# A helical minibinder against TusC

The site considered here on TusC, the tRNA 2-thiouridine(34) synthase from Rheinheimera, mixes greasy side chains with charged ones across a helix and a neighbouring sheet. A 66-residue binder must cover the nonpolar surface without stranding polar groups away from water. All structures and binding outcomes described here come from computation, not measurement.

Target sequence: MKKIAVILSHSPFDGAISREAHDMIMALAAVEHQVTVIYQDAAVLQLLPIRRSAALGCKDYTPAQKLFELYEVAAVVADACALQLYQILPEQCLITVTVMSDQAIQALLAQQQHILRF

Starting binder: HHHHHGFETIEEIIDYFFELEAQLIKKYVKKFKGTTDKEETDKILDELEEESEKLNREFIKRLKEQ

The predicted pose of the binder on its target:
């Protein structure tokens, strides 16, 4: 068992990065690693339902984040500054997140054995 | 008749590297699904971190060449 932090930094509209990163989080949690997920920058938009246009035809993949709790992801954290920048309230998020300052996030990262950024 | 390279070239570089990053993540998801050995996990994570850093350095280099 390893303590692994996964930092998400991309918008849900930046191609397939965020979808593939969600698959990584679940793959690591499924083999019983202690995974901490941290949403920073535009990645906080992943916490909202996506209103697709018919022209895009894309399925909203963001509700699959509810599986993080089922897979026993150890912590789901959102950067307070990022939520404020995008005017997102925690109660608007698809999943429950712990809101942390930059300083709290740095302290959390210092406890991790691996840090992945997507 | 010709491209003024600043904006369109930068967008093309971004799209290219975003696709490469997505494929890198997908590759390593498959590697984790194919292993049950937790000691192997450290090696796979170290490889992913190294590949990701290399990709980011190439991305920054291409942006600076604009």
């Amino acid at each position: 068992m390893k303590k692994i932090a996964v930092i998400l930094s991309h918008s849900p509209f930046d191609g397939a990065i965020s979808r593939e990163a969600h698959d990584m989080i679940m793959a690591l949690a499924a083999v019983e690693h202690q995974v901490t997920v941290i949403y920073q920058d535009a990645a906080v938009l992943q916490l909202l339902p996506i209103r697709r246009s018919a022209a895009l035809g894309c399925k909203d993949y963001t509700p699959a984040q509810k599986l993080f709790e089922l897979y026993e992801v150890a912590a789901v954290v959102a950067d307070a500054c990022a939520l404020q920048l995008y005017q997102i309230l925690p109660e608007q998020c698809l999943i429950t997140v712990t809101v942390m300052s930059d300083q709290a996030i740095q302290a959390l990262l210092a406890q991790q054995q691996h840090i992945l950024r997507f | 008749h010709h491209h003024h390279h600043g904006f369109e070239t930068i967008e093309e570089i971004i799209d290219y590297f975003f696709e490469l990053e997505a494929q890198l993540i997908k590759k390593y998801v498959k590697k984790f699904k194919g292993t049950t050995d937790k000691e192997e996990t450290d090696k796979i994570l170290d490889e992913l971190e190294e590949e990701s850093e290399k990709l980011n350095r190439e991305f920054i280099k291409r942006l600076k060449e604009q």

Initially, binder helix 1 runs along the target helix from Ala16 to Leu28, while helix 2 reaches target Lys2, His33, His114 and Leu116. Each step edits the incumbent, the best design so far.

## Helix 1 against the target helix

Consider Ala22 to Ile. Relative to the incumbent, predicted affinity is sharply lowered. The alanine sits against target Ala16 and Ile17, whereas the bulkier variant has no reliable modelled placement.

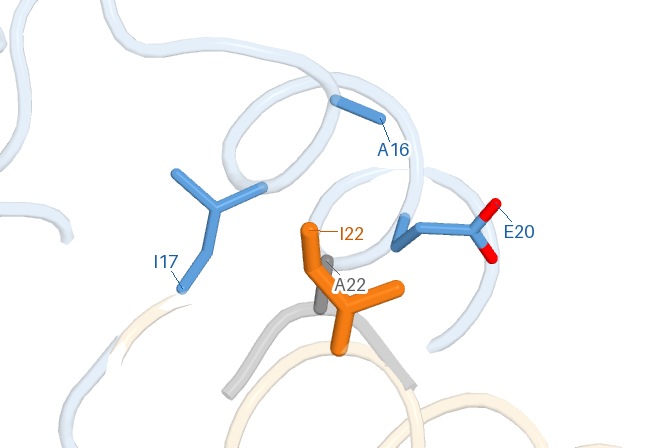
Ala22 to Ile near target Ala16, Ile17 and Glu20, with the old side chain gray, the new one orange and target residues blue. These views use one predicted model apiece and draw its polar contacts as dashes; a bond that most other predictions lack is treated as absent in the text.

For Ala22 to Asn, the computed outcome is strongly negative for binding. The complex is again uncertain, and a polar amide may be a poor match for those nonpolar neighbours.

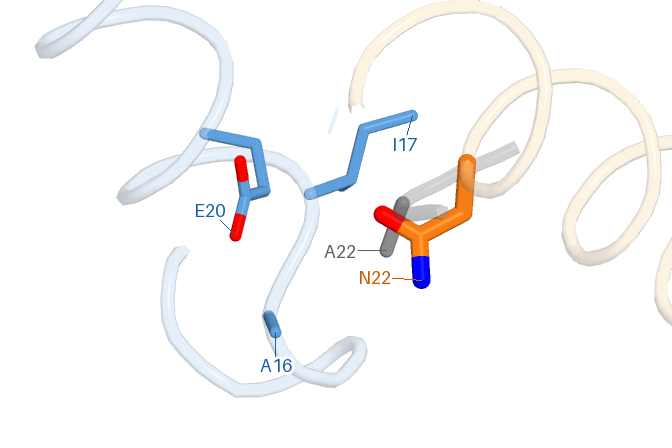
Ala22 to Asn near target Ala16, Ile17 and Glu20.

Lys33 to Arg is predicted to favor complex formation. The lysine has no lasting contact, but arginine reaches target Ala27, perhaps helped by its length. Binder Leu48 also moves from target Leu116 to Phe118. Arg33 is carried forward.

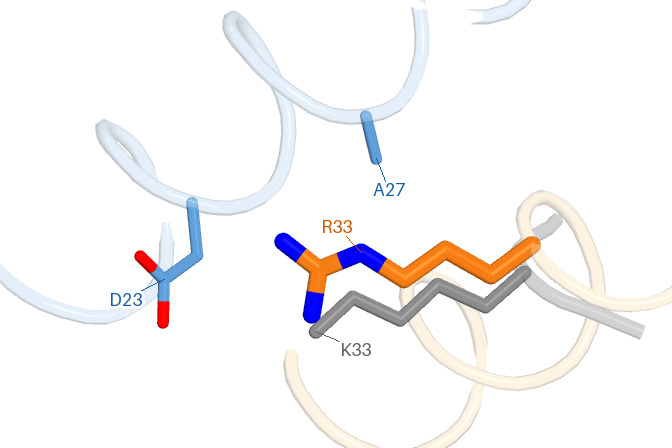
Lys33 to Arg near target Asp23 and Ala27.

## Contacts along both helices

Introduced together, Val29 to Ile, Asp42 to Glu and Leu48 to Ala are a major predicted setback. In the incumbent, Val29 touches target Asp23 and Met24, Asp42 forms a salt bridge to Lys2 and a hydrogen bond to His114, and Leu48 meets Phe118. The variant docks unreliably, and no single edit can be blamed.

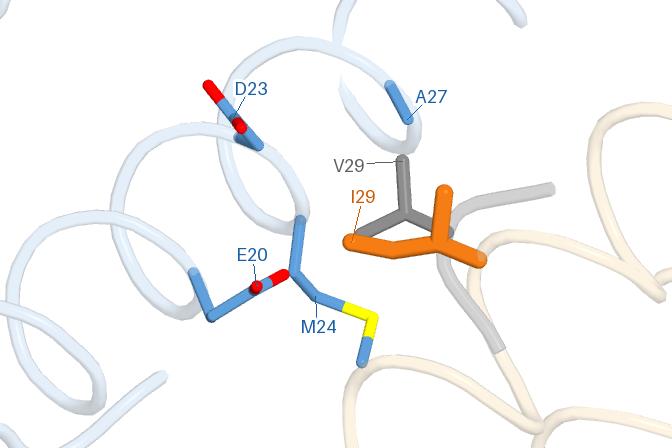
Val29 to Ile near target Glu20, Asp23, Met24 and Ala27.

Consider Ser52 to Asn. Predicted affinity falls steeply. Unlike serine, the asparagine hydrogen-bonds to the backbone of target Arg117. However, binder Ala22 loses target Ala16 and Ile17, and binder Thr41 loses its hydrogen bond to target His33, which may outweigh the gains.

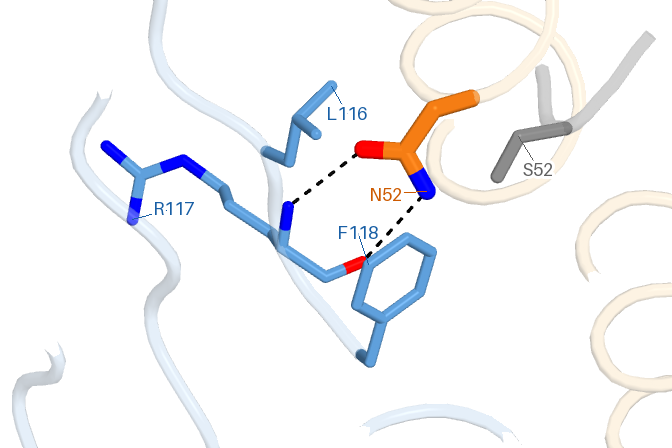
Ser52 to Asn near target Leu116, Arg117 and Phe118.

For Lys26 to Arg, the computed outcome is strongly negative. Lysine lies against target Glu20, and although arginine keeps the complementary charge, no dependable complex emerges to explain the loss.

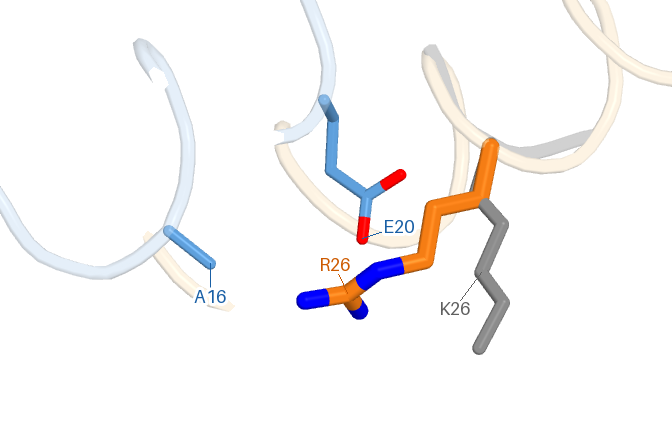
Lys26 to Arg near target Ala16 and Glu20, with the variant laid onto the earlier pose.

Glu49 to Thr is predicted to disfavor complex formation heavily. Glu49 has no stable target contact at this stage and the variant's placement is uncertain, so contacts offer no explanation. Threonine's weaker helix propensity may contribute.

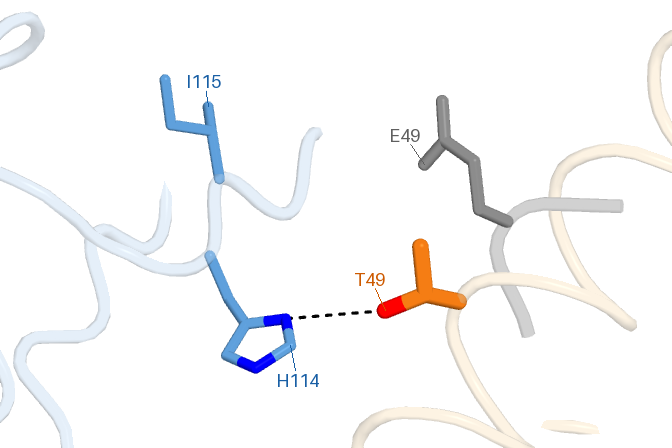
Glu49 to Thr near target His114 and Ile115.

## Position 22 and the target's terminal strand

Introduced into the Arg33 incumbent, Ala22 to Ile is a large predicted setback. Alanine's fit against target Ala16 and Ile17 again gives way to an unresolved complex.

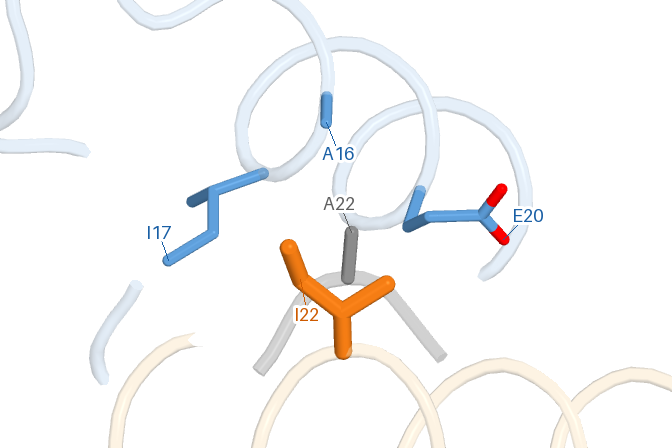
Ala22 to Ile near target Ala16, Ile17 and Glu20.

Consider Ala22 to Ile, Ser52 to Asn and Phe59 to Arg together. Predicted affinity is raised, and all three are retained. Ile22 contacts target Ile17 and Glu20. Asn52 rests against Leu116 and hydrogen-bonds to the Arg117 backbone, and Arg59 grazes His10, where Phe59 had no steady partner. Binder Glu21 gains target His10 and Phe118, while Thr41 releases target His33.

Ile22 and Asn52 each fare badly alone, so their effects appear to depend on context. Arg59 is never tested alone, and credit belongs to the combination.

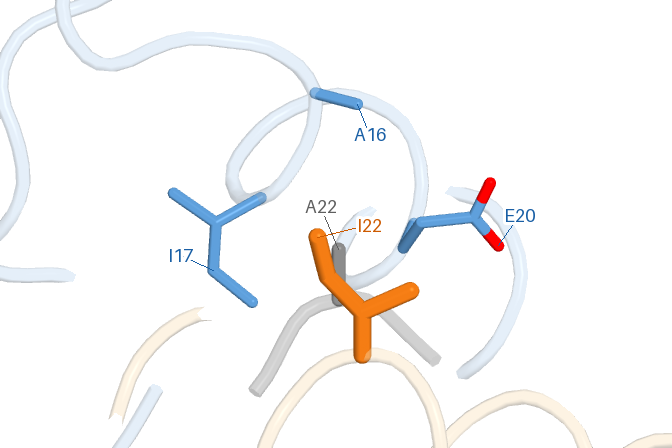
Ala22 to Ile near target Ala16, Ile17 and Glu20.

## The surface around target Met24

For Ile25 to Lys, Val29 to Glu and Asn52 to Val, the computed outcome is strongly negative, with no settled binding mode. Ile25 covers target Glu20, Ala21, Met24 and Phe118, while Val29 covers Asp23, Met24 and Ala27. Charges are probably costly to bury here, and valine's side chain cannot reproduce Asn52's hydrogen bond.

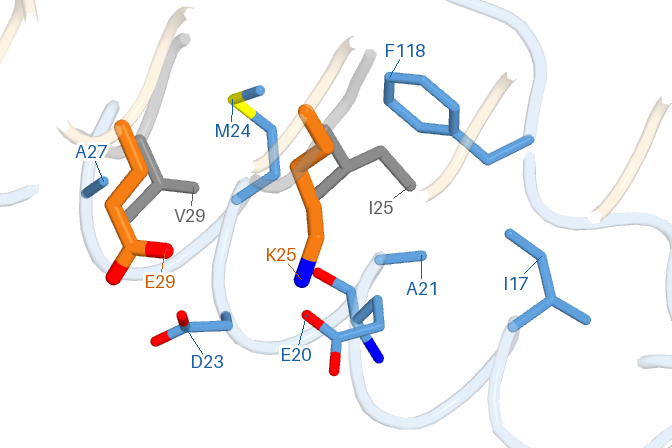
Ile25 to Lys and Val29 to Glu near target Glu20, Asp23, Met24 and Phe118, with the variant laid onto the earlier pose.

Glu21 to Gln, Phe32 to Thr and Leu45 to Gly are jointly predicted to disfavor complex formation severely, leaving the pose undefined. Glu21 hydrogen-bonds to target His10, Phe32 covers Met24 and Leu28, and Leu45 contacts target Lys2, Ile4, His33 and His114. Shrinking two large hydrophobic side chains plausibly hollows out the interface, though the edits are not separated.

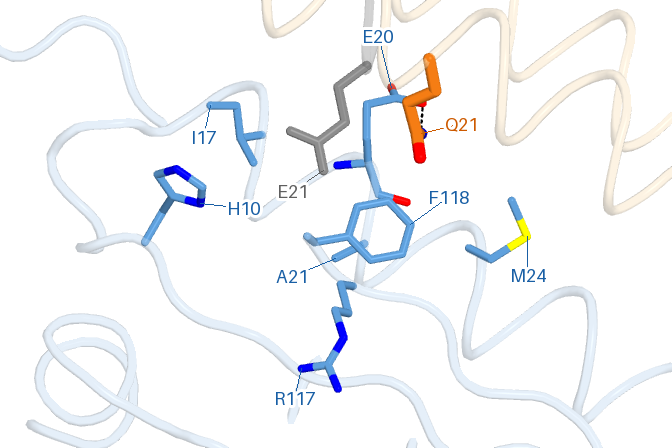
Glu21 to Gln near target His10, Ile17, Arg117 and Phe118.

## Around target Glu20 and His114

Introduced together, Lys26 to Arg, Leu45 to Ile and Glu49 to Leu are a large predicted setback. The binder shifts, with Arg26 forming a salt bridge to target Glu20 and Ile45 leaving leucine's partners for Ala27, Leu28 and Val31. In the incumbent, Glu49 now hydrogen-bonds to target His114 and the Ile115 backbone. Leucine touches Ile4, His114 and Leu116 but cannot supply those bonds, which may help explain the shift.

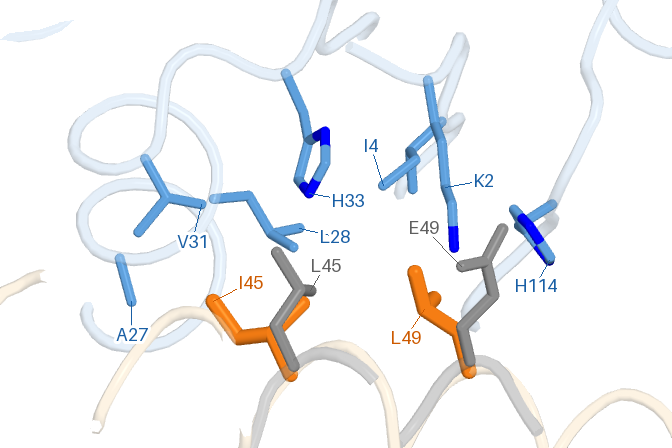
Leu45 to Ile and Glu49 to Leu near target Ile4, Leu28, Val31 and His114, with the old binder laid onto the new pose.

Consider Lys26 to Arg alone. Predicted affinity is greatly lowered. Arginine adds a salt bridge to lysine's contact with target Glu20, while binder Leu45 loses target His33. These small changes do not account for so large a drop.

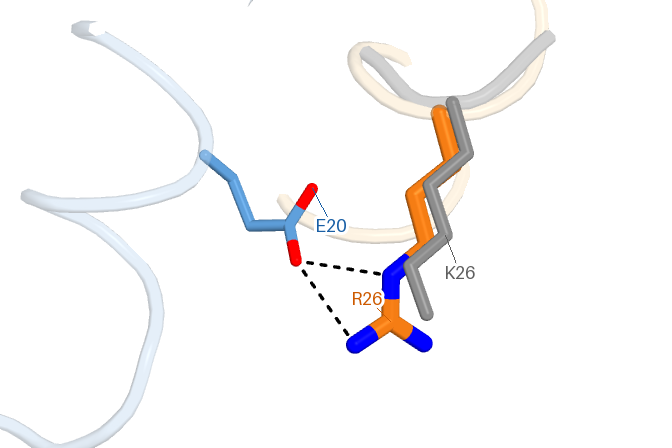
Lys26 to Arg near target Glu20.

## Between target His10 and the sheet

For Glu21 to Lys, Glu49 to Asp and Arg59 to Glu, the computed outcome is roughly flat, and the incumbent stays. Lys21 only brushes target His10 and Ile17, and Glu59 loses arginine's faint His10 contact. Asp49 keeps the His114 hydrogen bond but not the one to the Ile115 backbone. The lost interactions seem dispensable, or are offset as binder Phe18 gains target Ile17 and Asn52 gains Phe118.

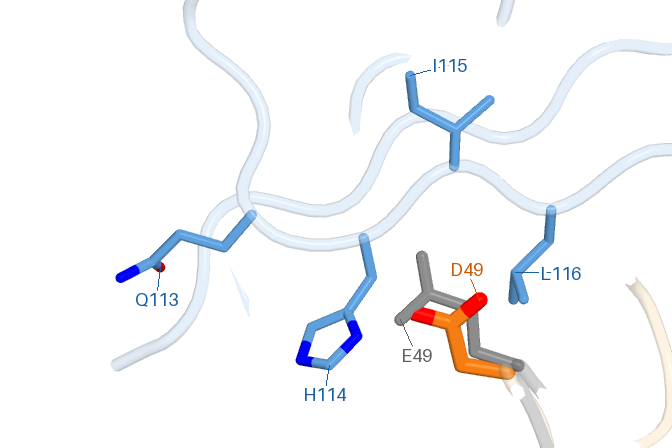
Glu49 to Asp near target Gln113, His114, Ile115 and Leu116.

## The hydrophobic face of the binder

Ile25 to Leu, Phe32 to Met and Leu45 to Ser are together predicted to disfavor complex formation strongly, and no clear pose remains. Two edits reshape the cover over target Met24, and the third puts a small polar group where leucine meets Ile4. Either kind of change could loosen the fit.

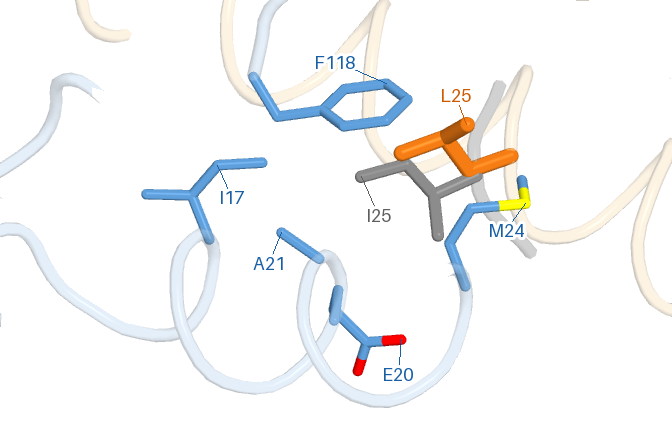
Ile25 to Leu near target Glu20, Ala21, Met24 and Phe118, with the variant laid onto the earlier pose.

Introduced alone, Glu21 to Leu is a predicted improvement and is kept. Leucine gives up the hydrogen bond to target His10 but retains contact with Ile17 and Phe118, nonpolar neighbours that probably suit it better than a carboxylate. Binder Asn52 also trades target Leu116 for Phe118.

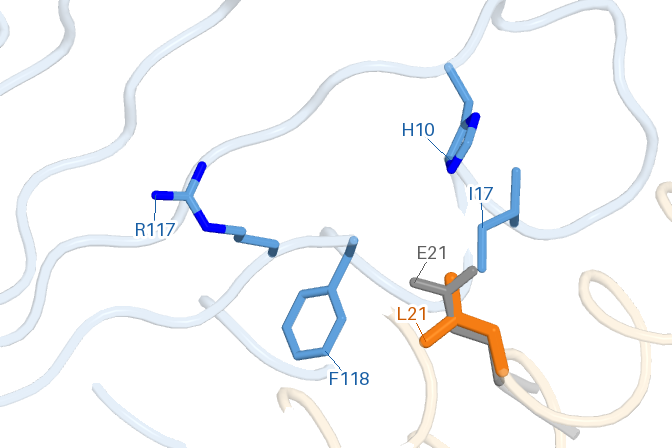
Glu21 to Leu near target His10, Ile17, Arg117 and Phe118.

## The complete interface

The best design carries Leu21, Ile22, Arg33, Asn52 and Arg59. Its modelled interface is confident, and its predicted binding is far better than the starting binder's.

Final binder: HHHHHGFETIEEIIDYFFELLIQLIKKYVKKFRGTTDKEETDKILDELEEENEKLNRERIKRLKEQ

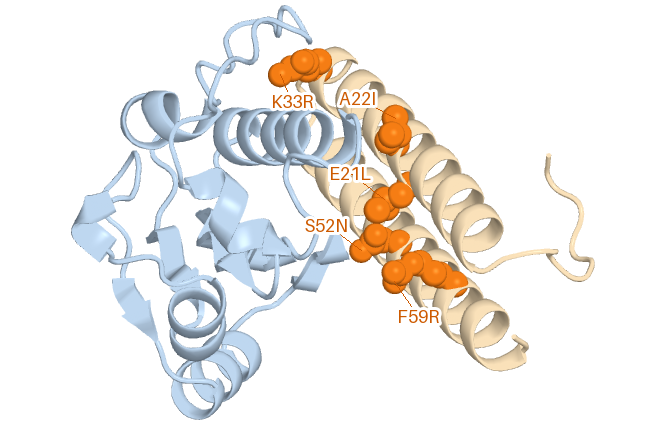
The final complex, with the target pale blue, the binder pale orange and side chains that differ from the start as orange spheres.

The predictions favor a continuous hydrophobic face on binder helix 1: Phe18 by target His10, Leu21 against Ile17 and Phe118, and Ile25, Val29 and Phe32 around Met24. On helix 2, Leu45 covers target Ile4, and Leu48 meets Met24 and Leu116. Polar side chains suit the margins, where binder Arg33 finally forms a salt bridge with target Asp23, Glu49 hydrogen-bonds to His114, and Asn52 and Asn56 engage the Arg117 backbone.

The predictions argue against arginine at binder position 26, threonine at 49, and adding Ile22 or Asn52 without their companion edits. They also discourage charging or shrinking the central hydrophobic residues, although that evidence comes only from combined edits.